Q: The target is a barstar (barnase inhibitor) domain-containing protein from Caulobacteraceae: MKRIEIDVAACRNPKEFGRVLQEAILALPGHGSSIEAFVDSMVFGTMSELSPPYMITVNGATNPEVRAFAERLSNAIGQARLERRTRRGDDSEVVLKVA

The starting antibody Fv, with each chain numbered sequentially, is: VH: EVQLVQSGAEVKKPGSSVKVSCKASGGTFHSLGISWVRQAPGQGLEWMGVIVLLSGYTDYAQKFQGRVTITADESTSTAYMELSSLRSEDTAVYYCARRAFTQLKEARYYWGQGTLVTVSS VL: NFMLTQPHSVSESPGKTVTISCTRSSGNIGIYSVQWYQQRPGSAPTTVIYRNSNRPSGVPDRFSGSIDSSSNSASLTISGLKTEDEADYYCQSEDTSIYLMVFGGGTKLTVL

Structure prediction before any mutation:
Amino acid sequence: MKRIEIDVAACRNPKEFGRVLQEAILALPGHGSSIEAFVDSMVFGTMSELSPPYMITVNGATNPEVRAFAERLSNAIGQARLERRTRRGDDSEVVLKVA
Amino acid sequence: EVQLVQSGAEVKKPGSSVKVSCKASGGTFHSLGISWVRQAPGQGLEWMGVIVLLSGYTDYAQKFQGRVTITADESTSTAYMELSSLRSEDTAVYYCARRAFTQLKEARYYWGQGTLVTVSS
Amino acid sequence: NFMLTQPHSVSESPGKTVTISCTRSSGNIGIYSVQWYQQRPGSAPTTVIYRNSNRPSGVPDRFSGSIDSSSNSASLTISGLKTEDEADYYCQSEDTSIYLMVFGGGTKLTVL
Repeated sequence: MKRIEIDVAACRNPKEFGRVLQEAILALPGHGSSIEAFVDSMVFGTMSELSPPYMITVNGATNPEVRAFAERLSNAIGQARLERRTRRGDDSEVVLKVA
Repeated sequence: EVQLVQSGAEVKKPGSSVKVSCKASGGTFHSLGISWVRQAPGQGLEWMGVIVLLSGYTDYAQKFQGRVTITADESTSTAYMELSSLRSEDTAVYYCARRAFTQLKEARYYWGQGTLVTVSS
Repeated sequence: NFMLTQPHSVSESPGKTVTISCTRSSGNIGIYSVQWYQQRPGSAPTTVIYRNSNRPSGVPDRFSGSIDSSSNSASLTISGLKTEDEADYYCQSEDTSIYLMVFGGGTKLTVL
């Protein structure tokens, strides 16, 4: 299990958080910053060079918009993994943990 | 520990091409890719382009687009930079720099020793 | 596109402290990770600071890096200067793509 920590204390909005997260997942150029873009890359394996299994821990999410986005993304990843297990019988062991 | 070993110095004529190699060895292979950076005598560092070793993805600085080709041989963990249509202004030390994969306690970039390419008539 | 601006040269006496600035022209410097490289004459660059403030193994703790969000700048601070610190220092950050390195123009440090 690859374990990655990111520091988002400098992020002032969800777009800047997205840039930090894109770096952590080794995103290819053109990767979007939406929740859907990250679910596509992290759970369904598009536009990212980082292979599961991995855990990303989000530290310093003190900005409320950034924290809310990170928590929504964490939940969306879990829901997408459940859907993948149900429909395909396999999983992508990816966790986004908001500290 | 990651080590980058580059091919030896070269002397080239204007209009020719040069191909410099950069072999990555040692440690765990948690690198994202290999960048090429050059430094003309008395000048600063100039990024030329990158290859991602796992996917073969490449990107080049606009200044070098059309003259530079960066490739890799995954079986030997070696990247190559080929610069064509050489001019005297291309006389420089050419470095490879490996972008480390990990976010934690390692340097983000490790550098090769450099390869002097001299372009003269 | 953005630029990183460094002073061309700085000098200071042995035992003193020097700070080298690196100002980013656009984009939040705090999220694009700043590296600092030391380059001695005839040698390849070596990393002295990565990800804004971290020291690689083997780099003395008298080297430190910091970010000032209000001025959109990074700083390399070297305390207890030694004559061996005389070198060129480059800051480097990344474009919106994590694959594109952008360098400052370099700062020549003289230890007198």

A: Every structure and binding outcome discussed here is a computed prediction, not a measurement.

Q: Light Ile31, in CDR-L1, rests against target Ala10, Cys11, Glu16, Arg19 and Val20. Tell me whether I31F affects binding.

A: It seems to: predicted binding weakens sharply, and the starting design remains the parent. The variant has no reliable bound arrangement. Perhaps a rigid ring is too bulky for the space isoleucine fills.

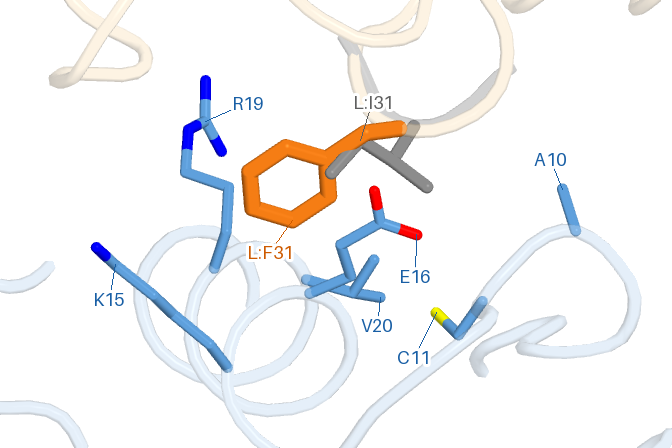
Light I31F is overlaid on the parent's pose near target Glu16, Arg19 and Val20, with the old side chain gray, the new one orange and the target blue. Throughout, dashed lines are the polar contacts of just the one model drawn; only those that persist from model to model count as bonds in the text.

Q: Light Met101, in CDR-L3, has no consistent target contact. Up, down or flat: how does M101F affect binding?

A: Down, and by a lot, in the prediction. The complex can no longer be modelled with confidence. Direct contacts don't explain this, though the ring might disturb the antibody's own packing.

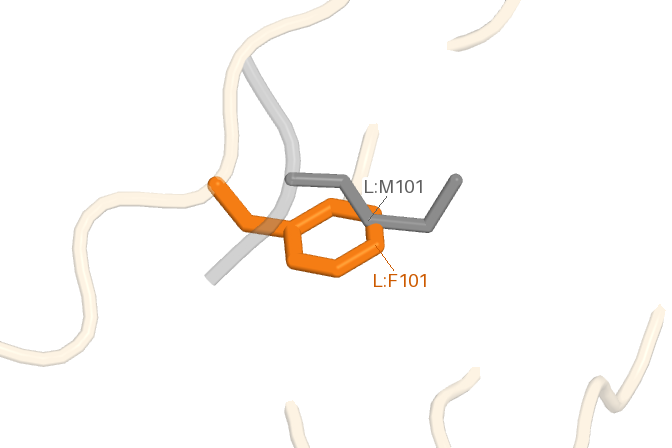
Light M101F is shown, with no target residue near enough to draw.

Q: Light Ser33, in CDR-L1, grazes target Glu23. Would S33G make a stronger or a weaker candidate?

A: Neither; it is predicted to be about equivalent, so the parent stays. Glycine makes no lasting contact, while light Ile98 picks up target Arg19. The serine side chain probably contributes little here.

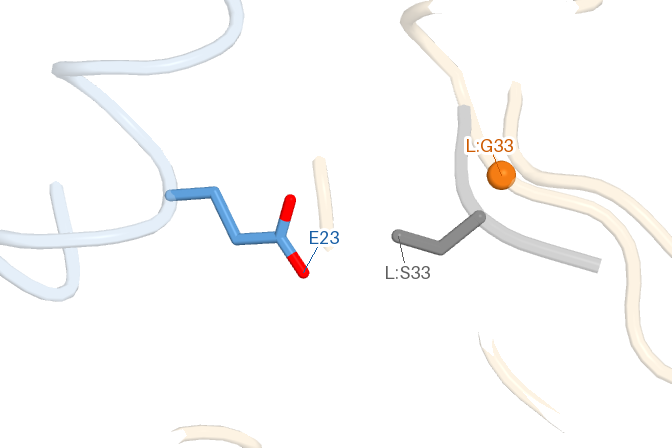
Light S33G is shown beside target Glu23.

Q: Heavy Leu104, in CDR-H3, only brushes target Glu5. Does L104E affect binding?

A: It seems to: predicted binding improves, and this variant becomes the parent. The glutamate has no steady partner itself, but heavy Glu106 now meets target Ile4 and hydrogen-bonds to the backbone of target Glu5. Heavy Ala107 reaches target Leu26, while light Asn28 stops packing against target Glu16. A polar residue may suit this position better and let the loop settle along the target's first strand.

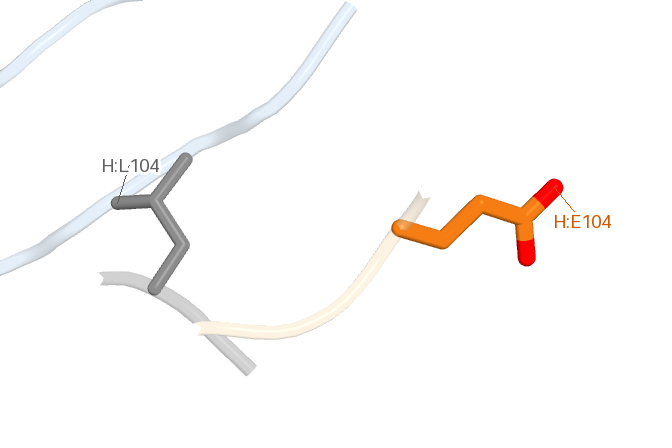
Heavy L104E is shown with the old binder overlaid on the new pose and no target residue within drawing range.

Q: Light Ile31 now touches target Glu16 and Val20. Light Arg51, in CDR-L2, forms a salt bridge with target Glu23 and hydrogen-bonds to the backbone of target Glu5. Up, down or flat for I31K with R51Y?

A: Steeply down, as computed, with no dependable pose. Lysine puts a charge near target Arg19, and tyrosine cannot keep the salt bridge. Either could be responsible, and neither is kept.

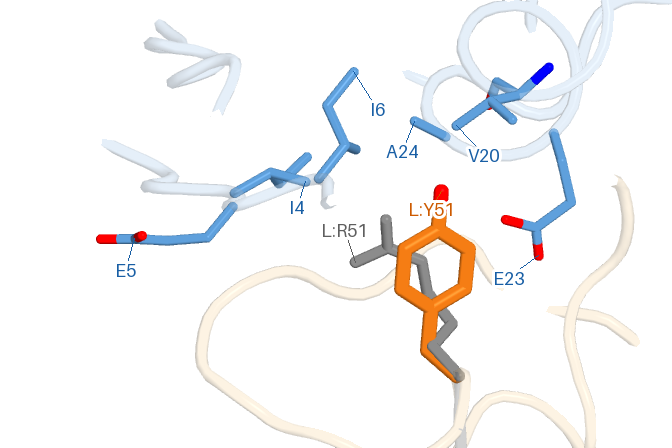
Light R51Y is overlaid on the parent's pose near target Glu5, Val20, Glu23 and Ala24.

Q: Heavy Tyr57, in CDR-H2, lies against target Pro29. Would Y57K be stronger or weaker?

A: Much weaker, the prediction suggests, so tyrosine stays. Lysine finds no stable contact, heavy Glu106 lets go of the target strand, and light Asp95 loses a backbone hydrogen bond to target Arg19. Aromatic rings stack well on proline, and a flexible, charged chain is probably a poor substitute.

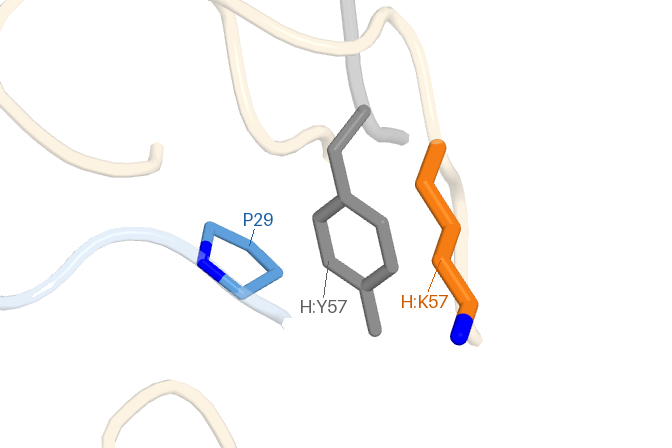
Heavy Y57K is shown beside target Pro29.

Q: Light Asp95, in CDR-L3, makes that backbone hydrogen bond to target Arg19. Tell me whether D95Y affects binding.

A: It appears to: modelled binding weakens greatly, and the mutation is dropped. Tyrosine holds no steady contact and the antibody shifts, losing contacts from heavy Arg99, Phe101 and Glu106. The small, acidic aspartate may help shape the loop beside the target's arginine.

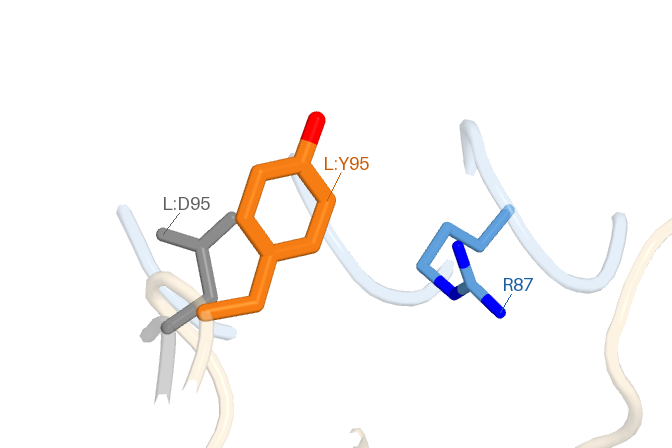
Light D95Y is shown near target Arg87, with the old binder overlaid on the new pose.

Q: Light Ile98, also in CDR-L3, sits against target Glu23 and Leu26. Up, down or flat for I98W?

A: Down, by prediction, so isoleucine stays. Tryptophan keeps those contacts and adds a hydrogen bond to the backbone of target Ala27, but heavy Glu106 and Ala107 lose their hold. The extra bulk may buy a local bond at the expense of the wider fit.

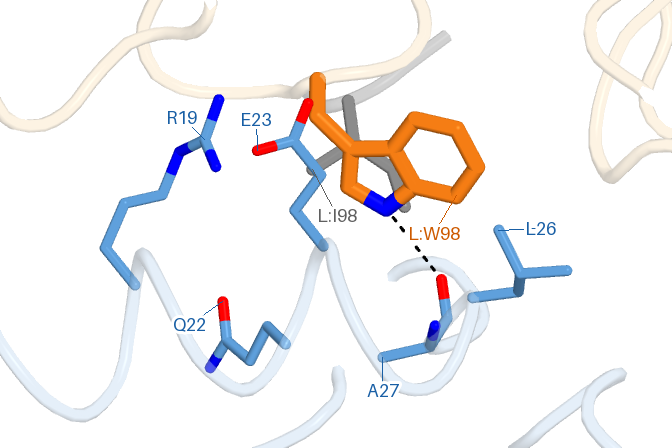
Light I98W is shown among target Arg19, Gln22, Glu23, Leu26 and Ala27.

Q: Heavy Arg99, in CDR-H3, leans on target Glu23 and forms a salt bridge with it. Is R99K a stronger or a weaker candidate?

A: Stronger, as modelled, and it becomes the parent. Lysine keeps the salt bridge and also reaches target Leu26. Heavy Leu32 gains contact with target Glu49, and heavy Phe101 with target Ile25. A slimmer side chain with the same charge probably allows a closer fit.

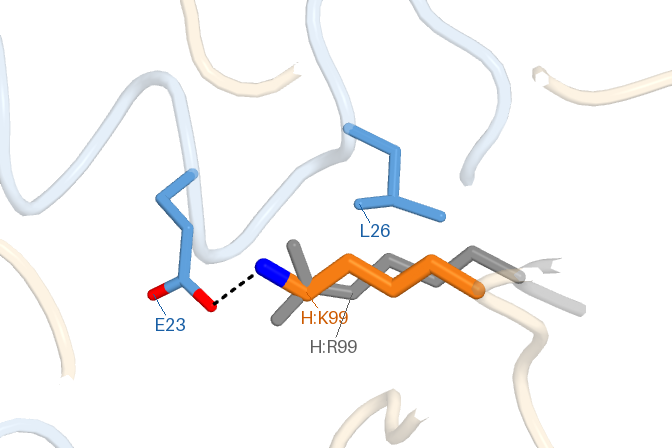
Heavy R99K is shown with target Glu23 and Leu26.

Q: Heavy His30, in CDR-H1, hydrogen-bonds to target Ser51, and heavy Glu104 skims target Met1, Lys2 and Arg3. Do H30I and E104R together affect binding?

A: They seem to: predicted binding falls a long way, no trustworthy pose emerges, and the parent stands. Isoleucine has no hydrogen-bonding side chain, and arginine may be repelled by the target's basic N-terminus. The pair doesn't show which matters more.

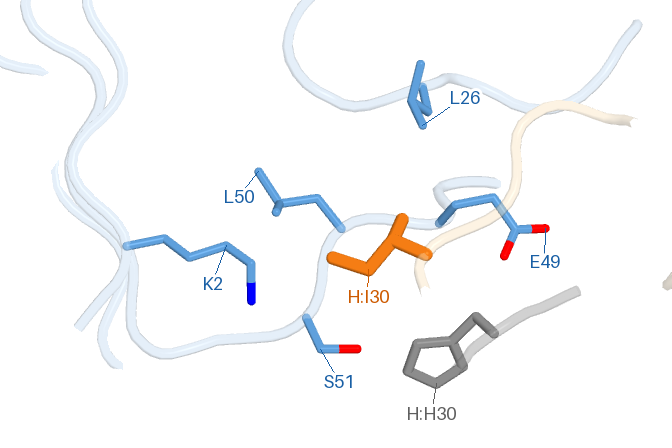
Heavy H30I is overlaid on the parent's pose near target Glu49, Leu50 and Ser51.

Q: Heavy Lys105, in CDR-H3, has no regular partner on the target. Up, down or flat for K105G?

A: Flat, as computed, so the parent is unchanged. Glycine comes just within reach of target Lys2, Ile4 and Leu50. Heavy Phe101 loses target Lys2, and heavy Glu106 loses its hydrogen bond to target Glu5, which suggests that bond is dispensable.

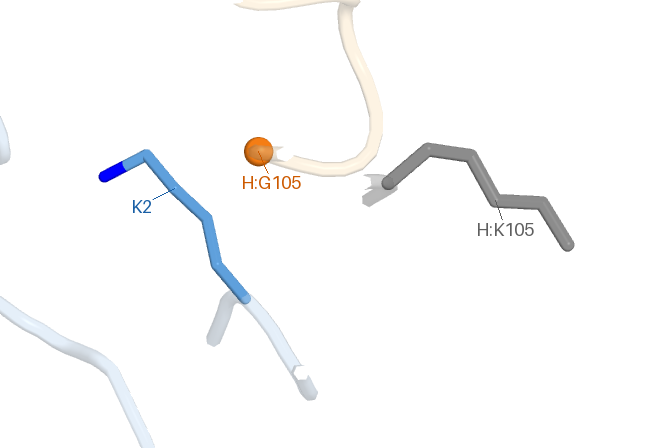
Heavy K105G is shown beside target Lys2.

Q: Heavy Phe101, in CDR-H3, nestles among target Lys2, Ile25, Leu26 and Leu50. Would F101L be stronger or weaker?

A: Weaker, in the prediction, and it is not kept. Leucine only grazes target Leu50. Packing is also lost between heavy Leu32 and target Glu49, heavy Val52 and target Pro29, and heavy Lys99 and target Glu23. Leucine is hydrophobic too, but its shape may fit this patch poorly.

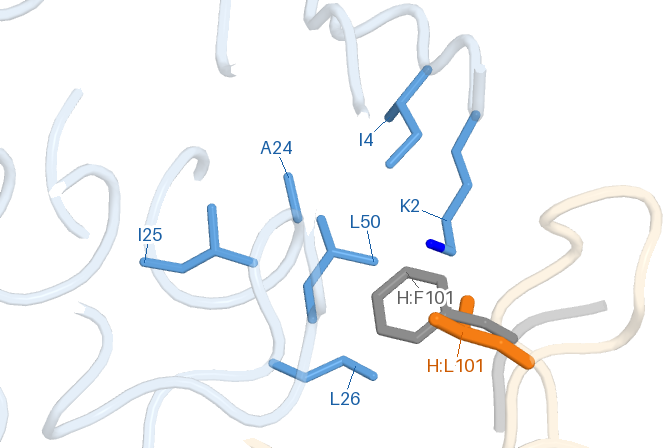
Heavy F101L is shown among target Lys2, Ile25, Leu26 and Leu50.

Q: Heavy Val52, in CDR-H2, touches target Pro29, and light Tyr32, in CDR-L1, lies along target Arg19. Tell me whether heavy V52A with light Y32F affects binding.

A: It seems to: computed binding is far weaker, and both are dropped. Phenylalanine still meets target Arg19, but alanine leaves the proline and merely brushes target Glu49. Heavy Ser55 and light Ile31 gain contacts, while heavy Leu32 and Lys99 lose packing. The smaller alanine may loosen the fit, though the missing tyrosine hydroxyl could also matter.

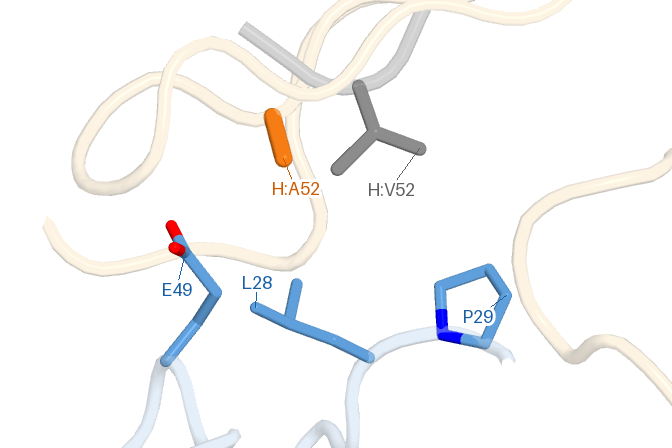
Heavy V52A is shown with target Leu28, Pro29 and Glu49.

Q: Heavy His30 still bonds to target Ser51, and light Thr96, in CDR-L3, makes a backbone hydrogen bond to target Arg19. Up, down or flat for heavy H30R with light T96D?

A: Up, by prediction, and this variant becomes the parent. The arginine lightly touches target Glu49, and the aspartate keeps the backbone bond. Light Ser33 settles against target Glu23, while heavy Leu32 and Val52 lose some packing. Each new charge lies near an opposite one on the target, which may help, but neither mutation can be credited alone.

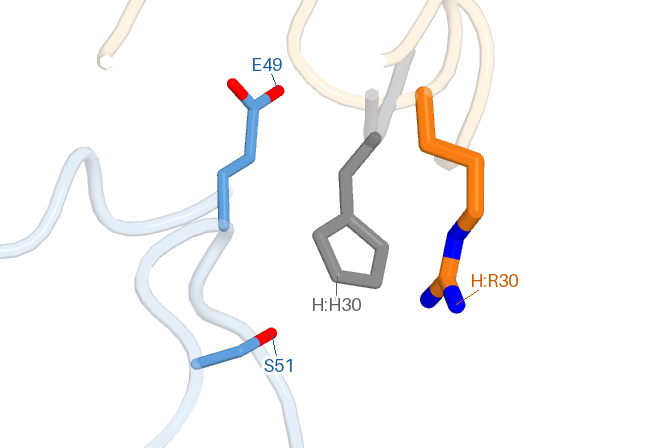
Heavy H30R is shown with target Glu49 and Ser51.

Q: Heavy Leu32, in CDR-H1, makes a backbone hydrogen bond to target Glu49. Light Tyr99, in CDR-L3, rests on target Pro29 and bonds to the backbone of target Ala27. Would heavy L32I with light Y99T be stronger or weaker?

A: Far weaker, as modelled, so the parent stays. Isoleucine meets target Leu26, threonine hardly reaches the proline, both hydrogen bonds go and the pose moves. Losing a ring beside target Pro29 is a plausible cause, as with heavy Y57K, but this variant doesn't isolate it.

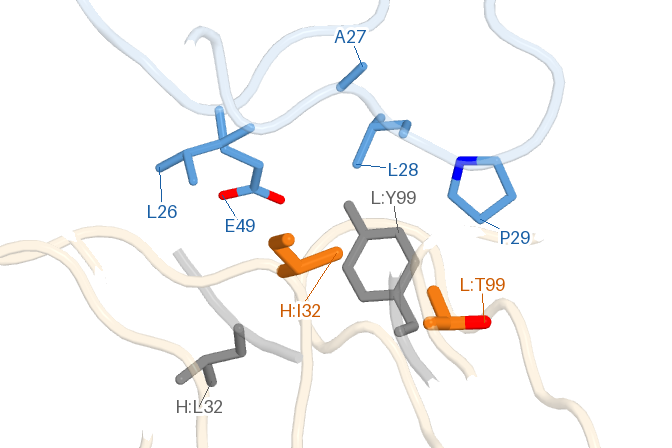
Light Y99T and heavy L32I are shown with target Leu26, Ala27, Pro29 and Glu49.

Q: In this parent, heavy Lys105 just brushes target Lys2. Does K105G affect binding here?

A: It doesn't appear to in the prediction, and lysine stays. Glycine again skims target Lys2, Ile4 and Leu50. Heavy Val52 regains target Pro29, while heavy Phe101 loses target Lys2 and heavy Glu106 leaves the strand. The lysine side chain seems to add little.

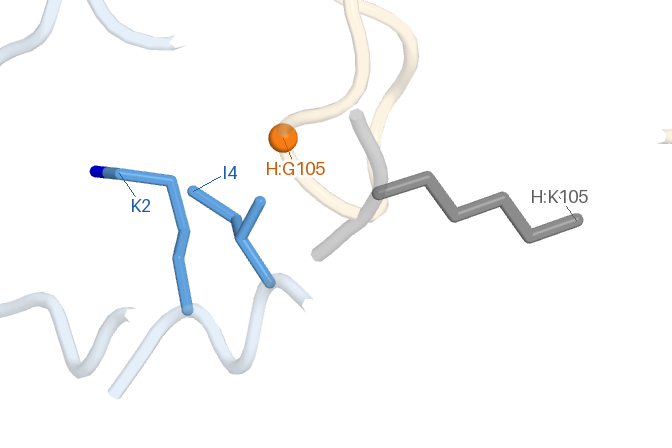
Heavy K105G is shown with target Lys2 and Ile4.

Q: Heavy Phe101 now contacts target Lys2, Ile25, Leu26, Glu49 and Leu50, with heavy Lys105 still grazing target Lys2. Up, down or flat for F101V with K105G?

A: Flat, as computed, so neither is adopted. Valine holds target Leu26 and Leu50, and glycine skims target Lys2, Arg3 and Ile4. Heavy Glu104 gains a backbone-to-backbone hydrogen bond with target Arg3, while heavy Glu106 and Ala107 lose contacts. A rearranged loop may compensate for the missing ring.

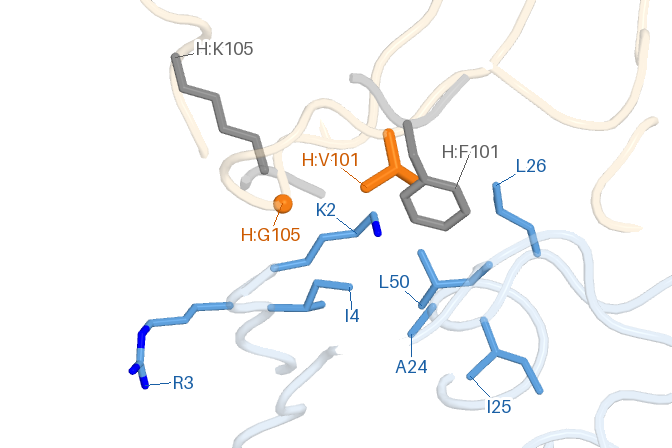
Heavy F101V and K105G are shown with target Lys2, Arg3, Ile4, Leu26 and Leu50.

Q: Which design comes out best overall?

A: The one carrying heavy H30R, R99K and L104E with light T96D. Its interface is modelled with confidence, and it is predicted to bind far better than the starting design: VH: EVQLVQSGAEVKKPGSSVKVSCKASGGTFRSLGISWVRQAPGQGLEWMGVIVLLSGYTDYAQKFQGRVTITADESTSTAYMELSSLRSEDTAVYYCARKAFTQEKEARYYWGQGTLVTVSS VL: NFMLTQPHSVSESPGKTVTISCTRSSGNIGIYSVQWYQQRPGSAPTTVIYRNSNRPSGVPDRFSGSIDSSSNSASLTISGLKTEDEADYYCQSEDDSIYLMVFGGGTKLTVL

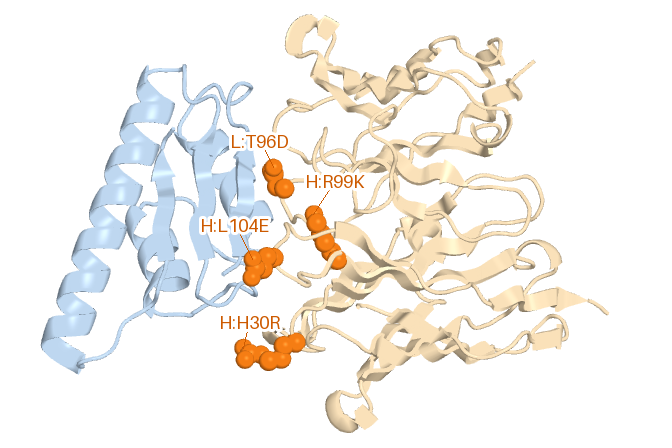
The whole final complex is shown with the target pale blue, the binder pale orange and side chains that differ from the start as orange spheres.

Q: What does this target want from a binder?

A: The predictions favor complementary charges along its helix. Target Glu23 pairs with light Arg51 and heavy position 99, where lysine does better than arginine. Target Arg19 faces an acidic CDR-L3, with a salt bridge from light Glu94 and backbone bonds from light Asp95 and Asp96. At the edges, they favor glutamate over leucine at heavy 104, and arginine at heavy 30 in company with light Asp96.

For packing, they favor isoleucine at light 31 and 98 against the helix, and tyrosine at heavy 57 and probably light 99 around target Pro29. Heavy 101 needs a well-fitting hydrophobic group for target Leu26 and Leu50: phenylalanine serves, as does valine alongside heavy Gly105, but leucine does less well.

They argue against bulky aromatics at light 31, 95, 98 and 101, against removing the packing around target Pro29, and more tentatively against a positive charge at heavy 104. Light 33 and heavy 105 tolerate glycine, with no predicted gain.